# Nanobody design review: a RelE/ParE family toxin

The starting design is a 126-residue nanobody modelled against the helices and a neighbouring strand of a type II toxin-antitoxin system RelE/ParE family toxin from a Chloroflexota bacterium.

Target sequence: MPEVVYYETARGHEPVAVYVERLGRSGDKRDVAAILDLIVELEDRGSALRMPDARIIDRNARIFELRPRSHRIAYAEHGGCYVLLHAWRKQSQHLDRRALATAQRRLADWRDRHGEER

Starting design: QVQLVESGGGLVQAGGSLRLSCAVSGRSISLFPIGWFRQAPGKEREFVAGIGLGGTSTYVADSAKGRFTISRDNAKNSVYLQMDSLKPEDTALYYCAADSKGLVDTLGNIESYDYWGQGTQVTVSS

Co-folded model of the target and the binder:
């Protein structure tokens, strides 16, 4: 089974881990629990996750999103791991194009720095 | 089903070093905060050091600052406490603990940790 890792910038910043930590500090304990439960399900089930828990959001780059409550977490596979790229709160019923663009940039950055073919 | 097993404790002279290990099974360690606590006889269990989600946030208690370093090894699914410049006051039973719900209120908040190891004894002789 592939491991799940948090995306890390070149300077060591981990935006998704920080997002979850902020929710915990603000007392959003149900949301934190739901997020971590789906991250654990991703570690346990991988590509077997489907709607309503996960869906593809970029077929070309193969970026997916986890869907815990009102939160979304973009992820992609690289080097035998699921990389958690970006987390955001759902704003509308439509795909958040800014959130997707962030995930695309972070995936490209991750792959450039880790250099592995898939 | 998170399980934590501490190792690396022992008897050491003041000024010496020990490295404690916390082997975690059942989940990836990067998904949960992990903390080290200690309890001397007749005292309350106290925070020593913690590492947050993803491993970028670390805290070390004031009593151990500059002497203890917490780290992780994702490949071995383990967290380490490097203890340098040990003092007799560091003598205690050392526990690792996990916050499986990721509540991350503060790394030093003992009530946030819901999984605990059995502990490993550290004894520092003068």

All structures and binding changes here are computed, not measured in the lab. Numbering is sequential along each chain, with no antibody scheme.

In the binder's CDR1, Arg27 touches target Val40 and forms a salt bridge with Asp44, Ser30 hydrogen-bonds to the target's Val4 backbone, and Leu31 rests on target Val4 and Ile39. In CDR2, Leu53 lies against target Val20 and Glu21. In CDR3, Leu103 and Val104 meet target Lys29 and Glu21, respectively.

## Trial 1: S30I

Binder Ser30 hydrogen-bonds to the target's Val4 backbone. Judged against the start, the variant's predicted hold is far firmer, and it becomes the running best. Ile30 lies along target Val4, Val5 and Tyr6, with a backbone hydrogen bond to Tyr6. Covering this strand with a nonpolar side chain probably helps in this version of the loop.

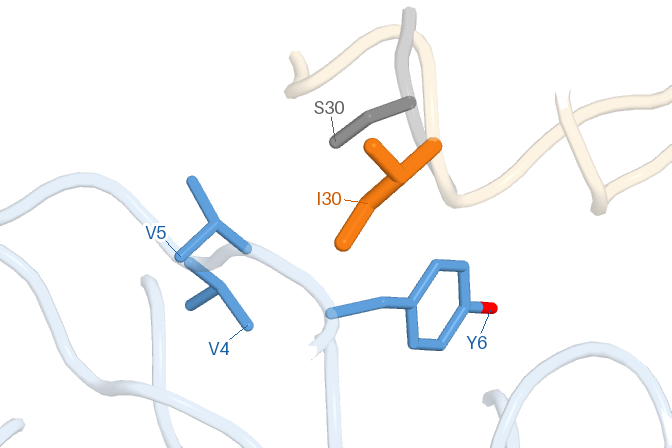
S30I beside target Val4, Val5 and Tyr6, with the old side chain gray, the new one orange and target residues blue. Here and below, any dashes link polar atoms that lie close in one sampled model; the discussion ignores those that don't recur across predictions.

## Trial 2: V104R

Binder Val104 has no consistent target contact in the running best. Predicted affinity decreases sharply, so valine stays. Arg104 finds no lasting partner either, and the contacts do not explain the loss.

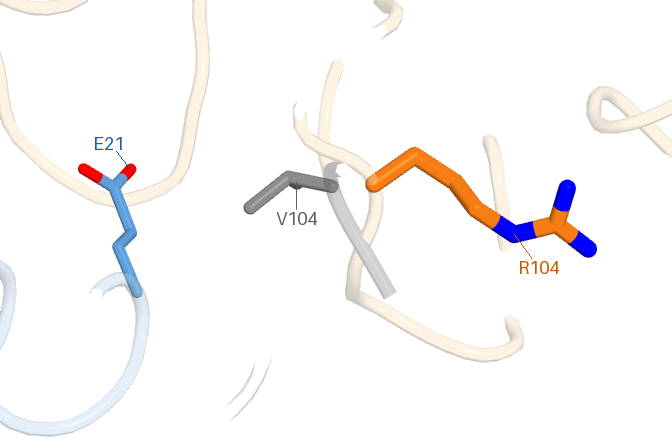
V104R with target Glu21.

## Trial 3: I30Q/L103I

Binder Ile30 covers target Val4 through Tyr6, and Leu103 touches target Lys29 and Val32. The modelled interaction loses strength, and neither mutation is kept. Gln30 hydrogen-bonds to target Tyr6 and Glu14, but Ile103 disengages, and binder Arg27 and Ser28 lose polar contacts. These losses may outweigh the new bonds.

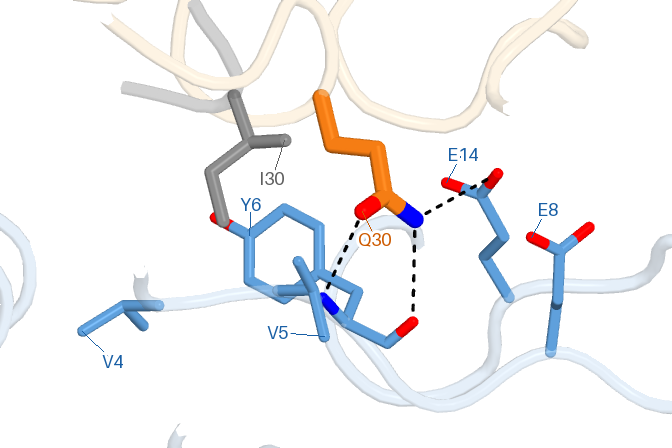
I30Q with target Val4, Val5, Tyr6 and Glu14.

## Trial 4: L53S/G54R

Binder Leu53 rests on target Val20 and Glu21, and both mutated positions bond to that glutamate through their backbones. The variant is predicted to bind far less tightly and is dropped. It has no reliable placement, possibly because serine gives up nonpolar packing or arginine crowds the loop.

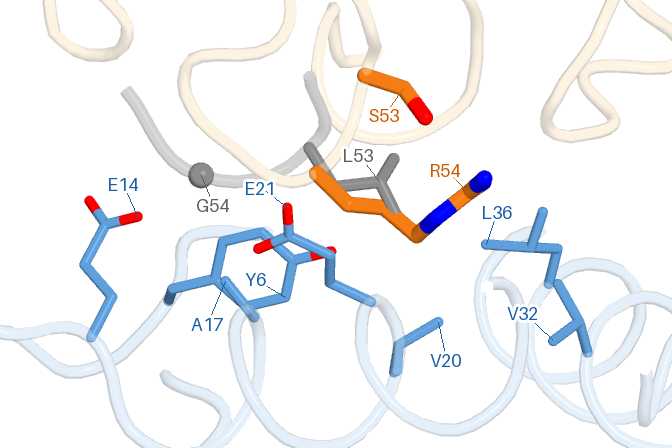
L53S/G54R with target Tyr6, Glu14, Val20 and Glu21.

## Trial 5: K101N

Binder Lys101 only grazes target Val32 and Leu36. The predicted hold is firmer, and K101N is carried forward. Asn101 is equally peripheral, but binder Leu31 now reaches target Leu36, while binder Arg72 loses a salt bridge to target Glu14. The benefit may be indirect.

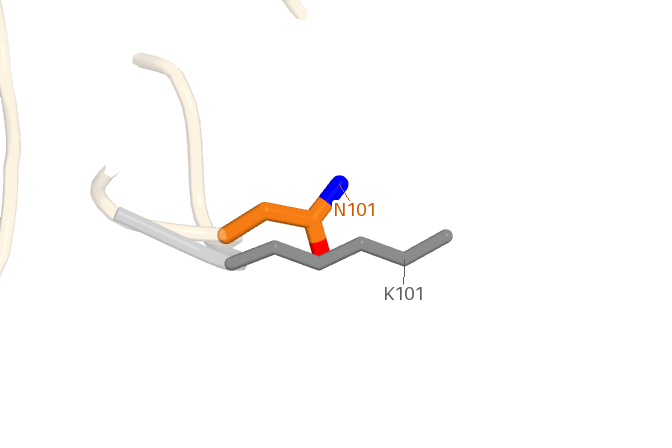
K101N, with no target residue near enough to draw.

## Trial 6: R27H

Binder Arg27 forms salt bridges with target Glu43 and Asp44. Computed affinity falls steeply, so arginine stays. His27 offers only a hydrogen bond to target Glu43. Shorter and mostly uncharged, histidine probably complements this acidic patch poorly.

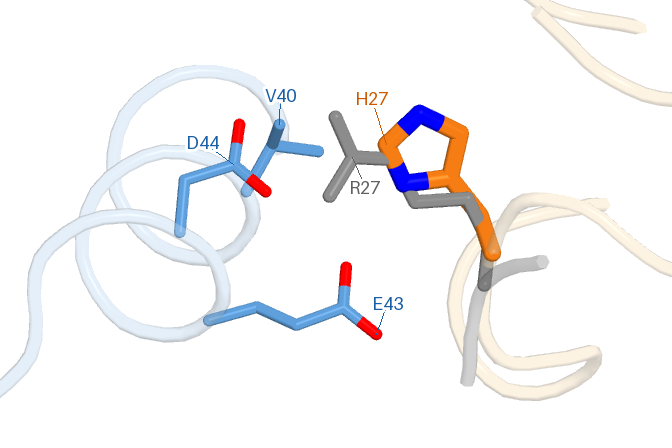
R27H with target Val40, Glu43 and Asp44.

## Trial 7: S57T/D105E

Binder Ser57 hydrogen-bonds to target Glu21, and Asp105 brushes target Gly24. The modelled interaction gains strength, and both mutations are kept. Thr57 retains the bond, packs against target Glu21 and also bonds to target Arg25, which binder Glu105 now touches. Threonine's methyl group or glutamate's longer reach could be responsible.

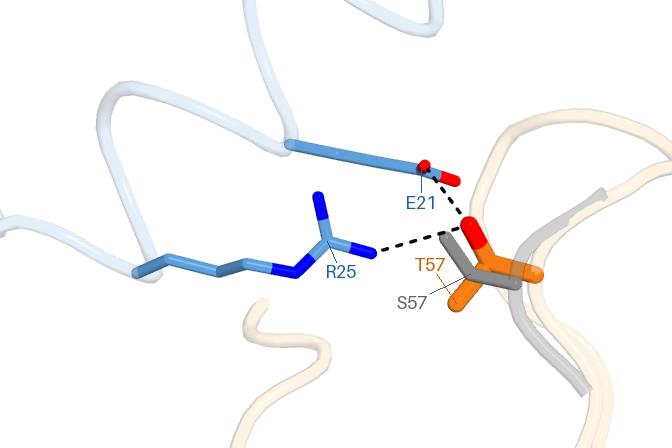
S57T with target Glu21 and Arg25.

## Trial 8: I30S/S112A

Binder Ile30 lies along target Val4 through Tyr6, while Ser112 has no regular partner. The variant is expected to bind far less tightly than the running best and is set aside. Its placement is uncertain; lost packing on the strand may contribute, although neither mutation is tested alone here.

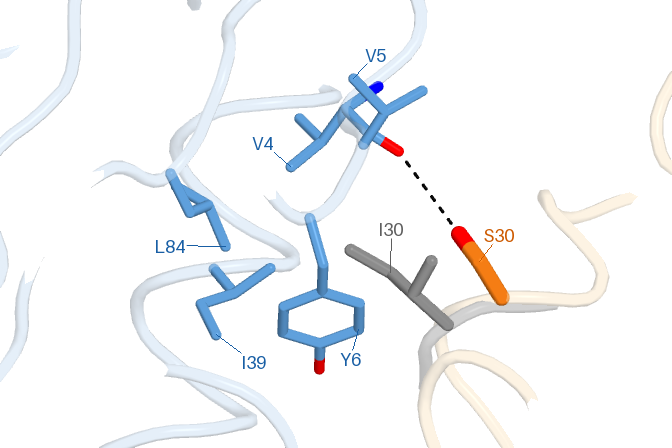
I30S with target Val4, Val5, Tyr6, Ile39 and Leu84.

## Trial 9: I30S/T56E/S112A

Of these binder residues, only Ile30 consistently touches the target, at Val4 through Tyr6. The predicted hold is about as firm as that of the running best, which stands. Ser30 bonds to target Val4 and Tyr6. Glu56 touches and hydrogen-bonds to target His13, though it sits near the like charge of Glu14. T56E is the only difference from trial 8, so its new contact plausibly offsets that loss.

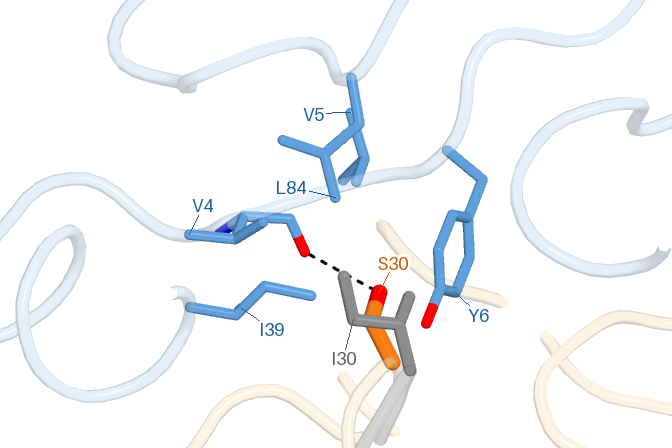
I30S beside target Val4, Val5 and Tyr6.

## Trial 10: I30S/P33V/I34M

Binder Ile30 covers the same target strand, while Pro33 and Ile34 make no lasting contact. Predicted affinity increases, and this becomes the running best. Ser30 bonds to the target's Val4 backbone and keeps the packing and backbone bond at Tyr6. Binder Arg27 gains contact with target Val40, and Ser28 a bond to target Glu43, though binder Thr57 and Glu105 lose packing. Val33 and Met34 do not engage the target, so they may reshape CDR1 in a way that suits serine.

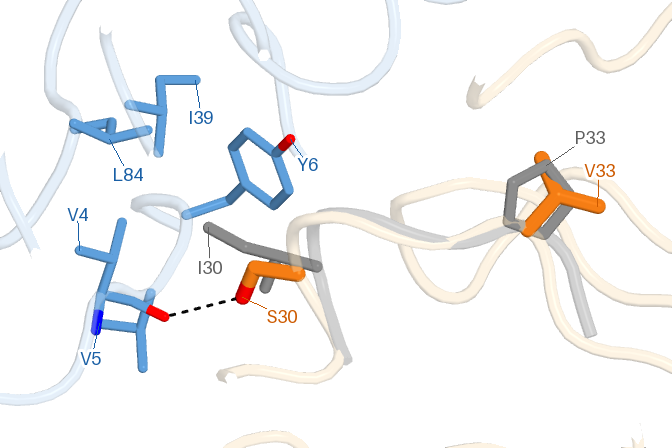
I30S/P33V with target Val4, Val5, Tyr6 and Ile39.

## Trial 11: N101R/E105D

Binder Asn101 skims target Val32 and Leu36, and Glu105 skims target Gly24, Arg25 and Lys29. The modelled interaction roughly keeps its strength, and the running best is unchanged. Both replacements remain marginal, which may explain the tolerance, although binder Thr57 loses its bond to target Arg25.

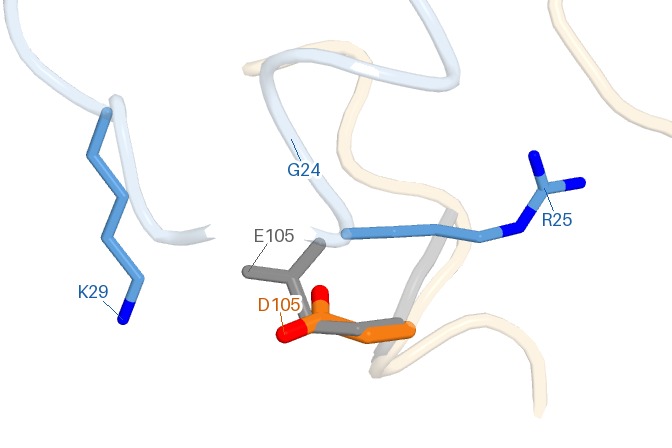
E105D with target Gly24, Arg25 and Lys29.

## Trial 12: S28F/L31I

Binder Ser28 hydrogen-bonds to target Val4 and Glu43, and Leu31 sits on target Leu36, Ile39 and Val40. The variant is predicted to bind much less tightly and is dropped. Ile31 keeps the same partners, whereas Phe28 trades the hydrogen bonds for packing against target Met1, Pro2, Glu3 and Glu43. That trade is the likelier cause, but L31I may contribute.

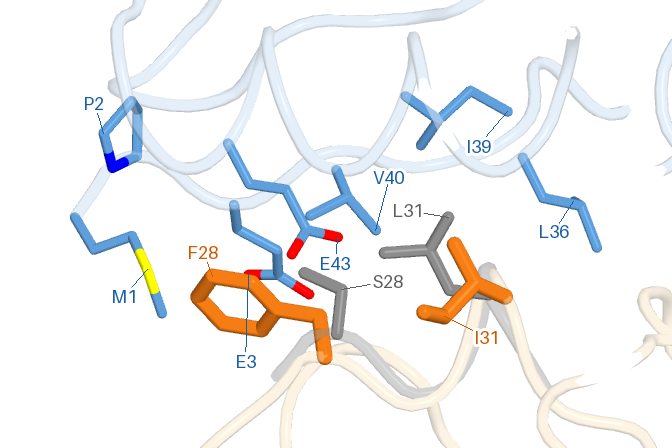
S28F/L31I with target Met1, Glu3, Leu36, Ile39 and Glu43.

## Trial 13: S28R/T57N

Binder Ser28 bonds to target Val4 and Glu43, and Thr57 to target Glu21 and Arg25. The predicted hold is far looser, and neither mutation is kept. No dependable binding geometry emerges; either change could disrupt closely spaced hydrogen bonds.

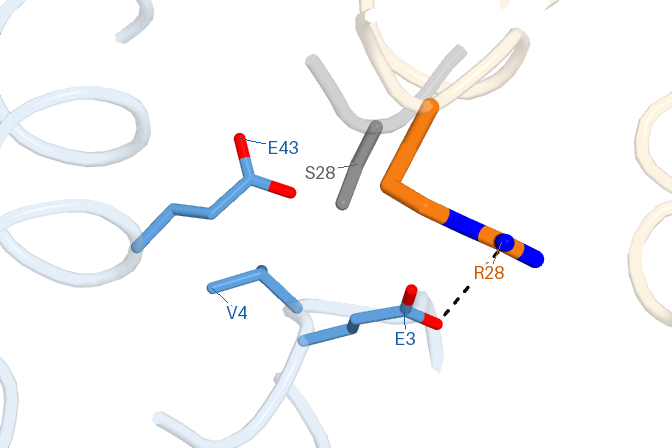
S28R with target Glu3, Val4 and Glu43.

## Trial 14: L53R/T57P/V104R

Binder Leu53 touches target Tyr6, Val20 and Glu21, while Thr57 and Val104 both meet target Glu21 and Arg25. Computed affinity decreases greatly, and the running best stands. The variant cannot be placed with confidence. Arginines may fit poorly where nonpolar side chains sat, and proline lacks threonine's hydrogen-bond donors.

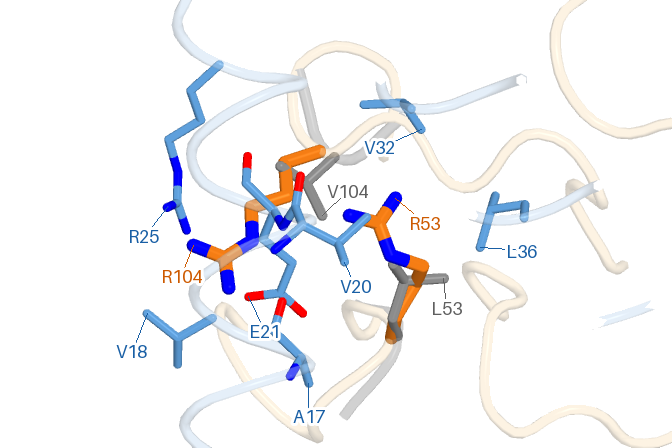
L53R/V104R, laid onto the earlier design's pose, with target Val20, Glu21 and Arg25.

## Trial 15: G52D/L53I

Binder Gly52 just reaches target Glu21, and Leu53 rests on target Tyr6, Val20 and Glu21. The modelled interaction loses much of its strength, and the pair is discarded. The binding arrangement is unclear. Target Glu21 may repel the aspartate, or isoleucine's branching may spoil the fit.

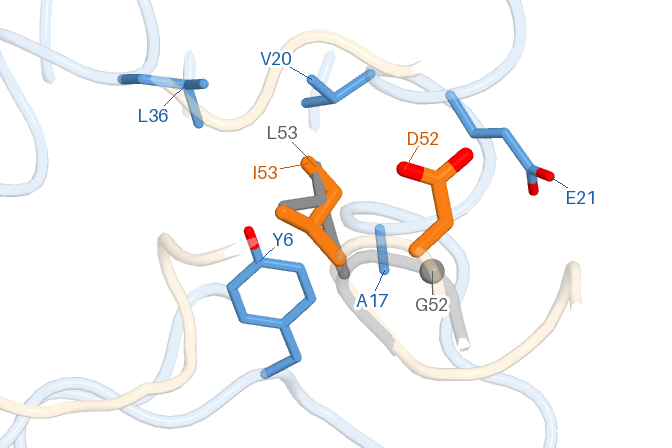
G52D/L53I with target Tyr6, Ala17, Val20 and Glu21.

## Trial 16: S28K

Binder Ser28 bonds to the target's Val4 backbone and Glu43. The variant is expected to bind far less tightly, so serine stays. Lys28 forms a salt bridge with target Glu3 but loses serine's hydrogen bonds, and binder Arg27, Ser30 and Leu31 also lose contacts. The long side chain appears to unsettle CDR1 more than the charge pair can repay.

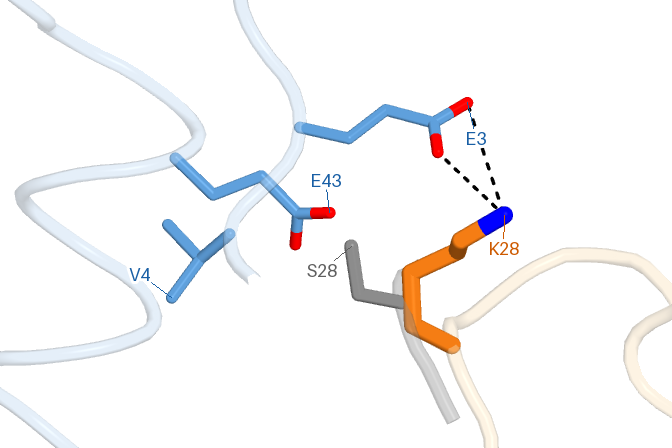
S28K with target Glu3, Val4 and Glu43.

## Trial 17: R27F/L31F/S100T

Binder Arg27 engages target Val40, Glu43 and Asp44; Leu31 covers target Leu36, Ile39 and Val40; and Ser100 grazes target Leu36. The predicted hold is far looser, and none of the mutations is kept. With no trustworthy placement, lost salt bridges and crowding at binder position 31 are only plausible explanations.

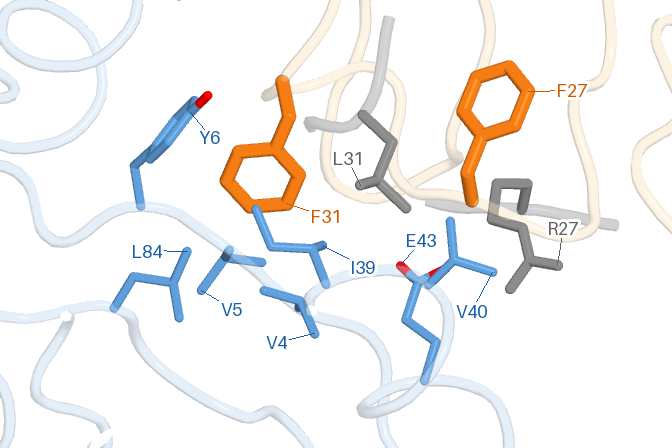
R27F/L31F with target Val4, Ile39, Val40 and Glu43.

## The final design and what the target favors

The overall best is the trial 10 design, carrying P33V/I34M/S57T/K101N/D105E, with position 30 back to serine. It is predicted to bind far more tightly than the start, through a confidently modelled interface.

Final design: QVQLVESGGGLVQAGGSLRLSCAVSGRSISLFVMGWFRQAPGKEREFVAGIGLGGTTTYVADSAKGRFTISRDNAKNSVYLQMDSLKPEDTALYYCAADSNGLVETLGNIESYDYWGQGTQVTVSS

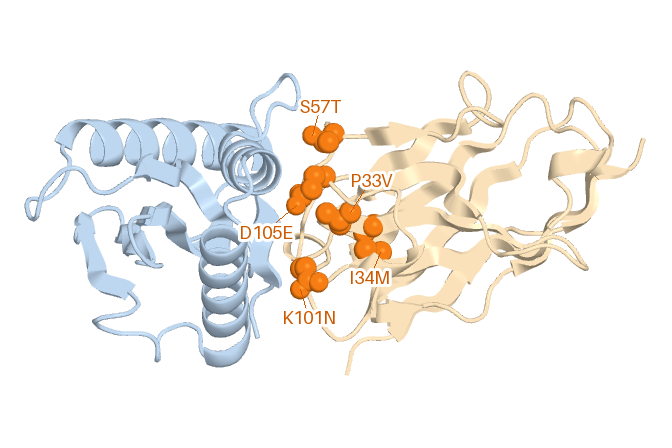
The final complex, with the target pale blue, the binder pale orange and side chains that differ from the start as orange spheres.

In CDR1, the predictions favor a long, positive Arg27 against target Glu43 and Asp44, a small, hydrogen-bonding Ser28 beside target Val4 and Glu43, and an aliphatic Leu31 on target Leu36, Ile39 and Val40. Binder position 30 depends on context: isoleucine is favored in the original loop, while serine does well alongside P33V/I34M.

Around target Val20, Glu21 and Arg25, the favored binder has nonpolar Leu53 and Val104 and a hydroxyl at position 57. Its Gly54 and Gly55 backbones bond to target Glu21 and Glu14, and its Leu103 covers target Lys29 and Val32. Binder positions 101 and 105 appear more permissive.

The predictions argue against histidine at binder position 27, large side chains at 28 and arginine at 104. Replacing Leu31 or Leu53 also fares badly, though only combinations were tried. Above all, they favor preserving CDR1's hydrogen bonds and packing over adding contacts at their expense.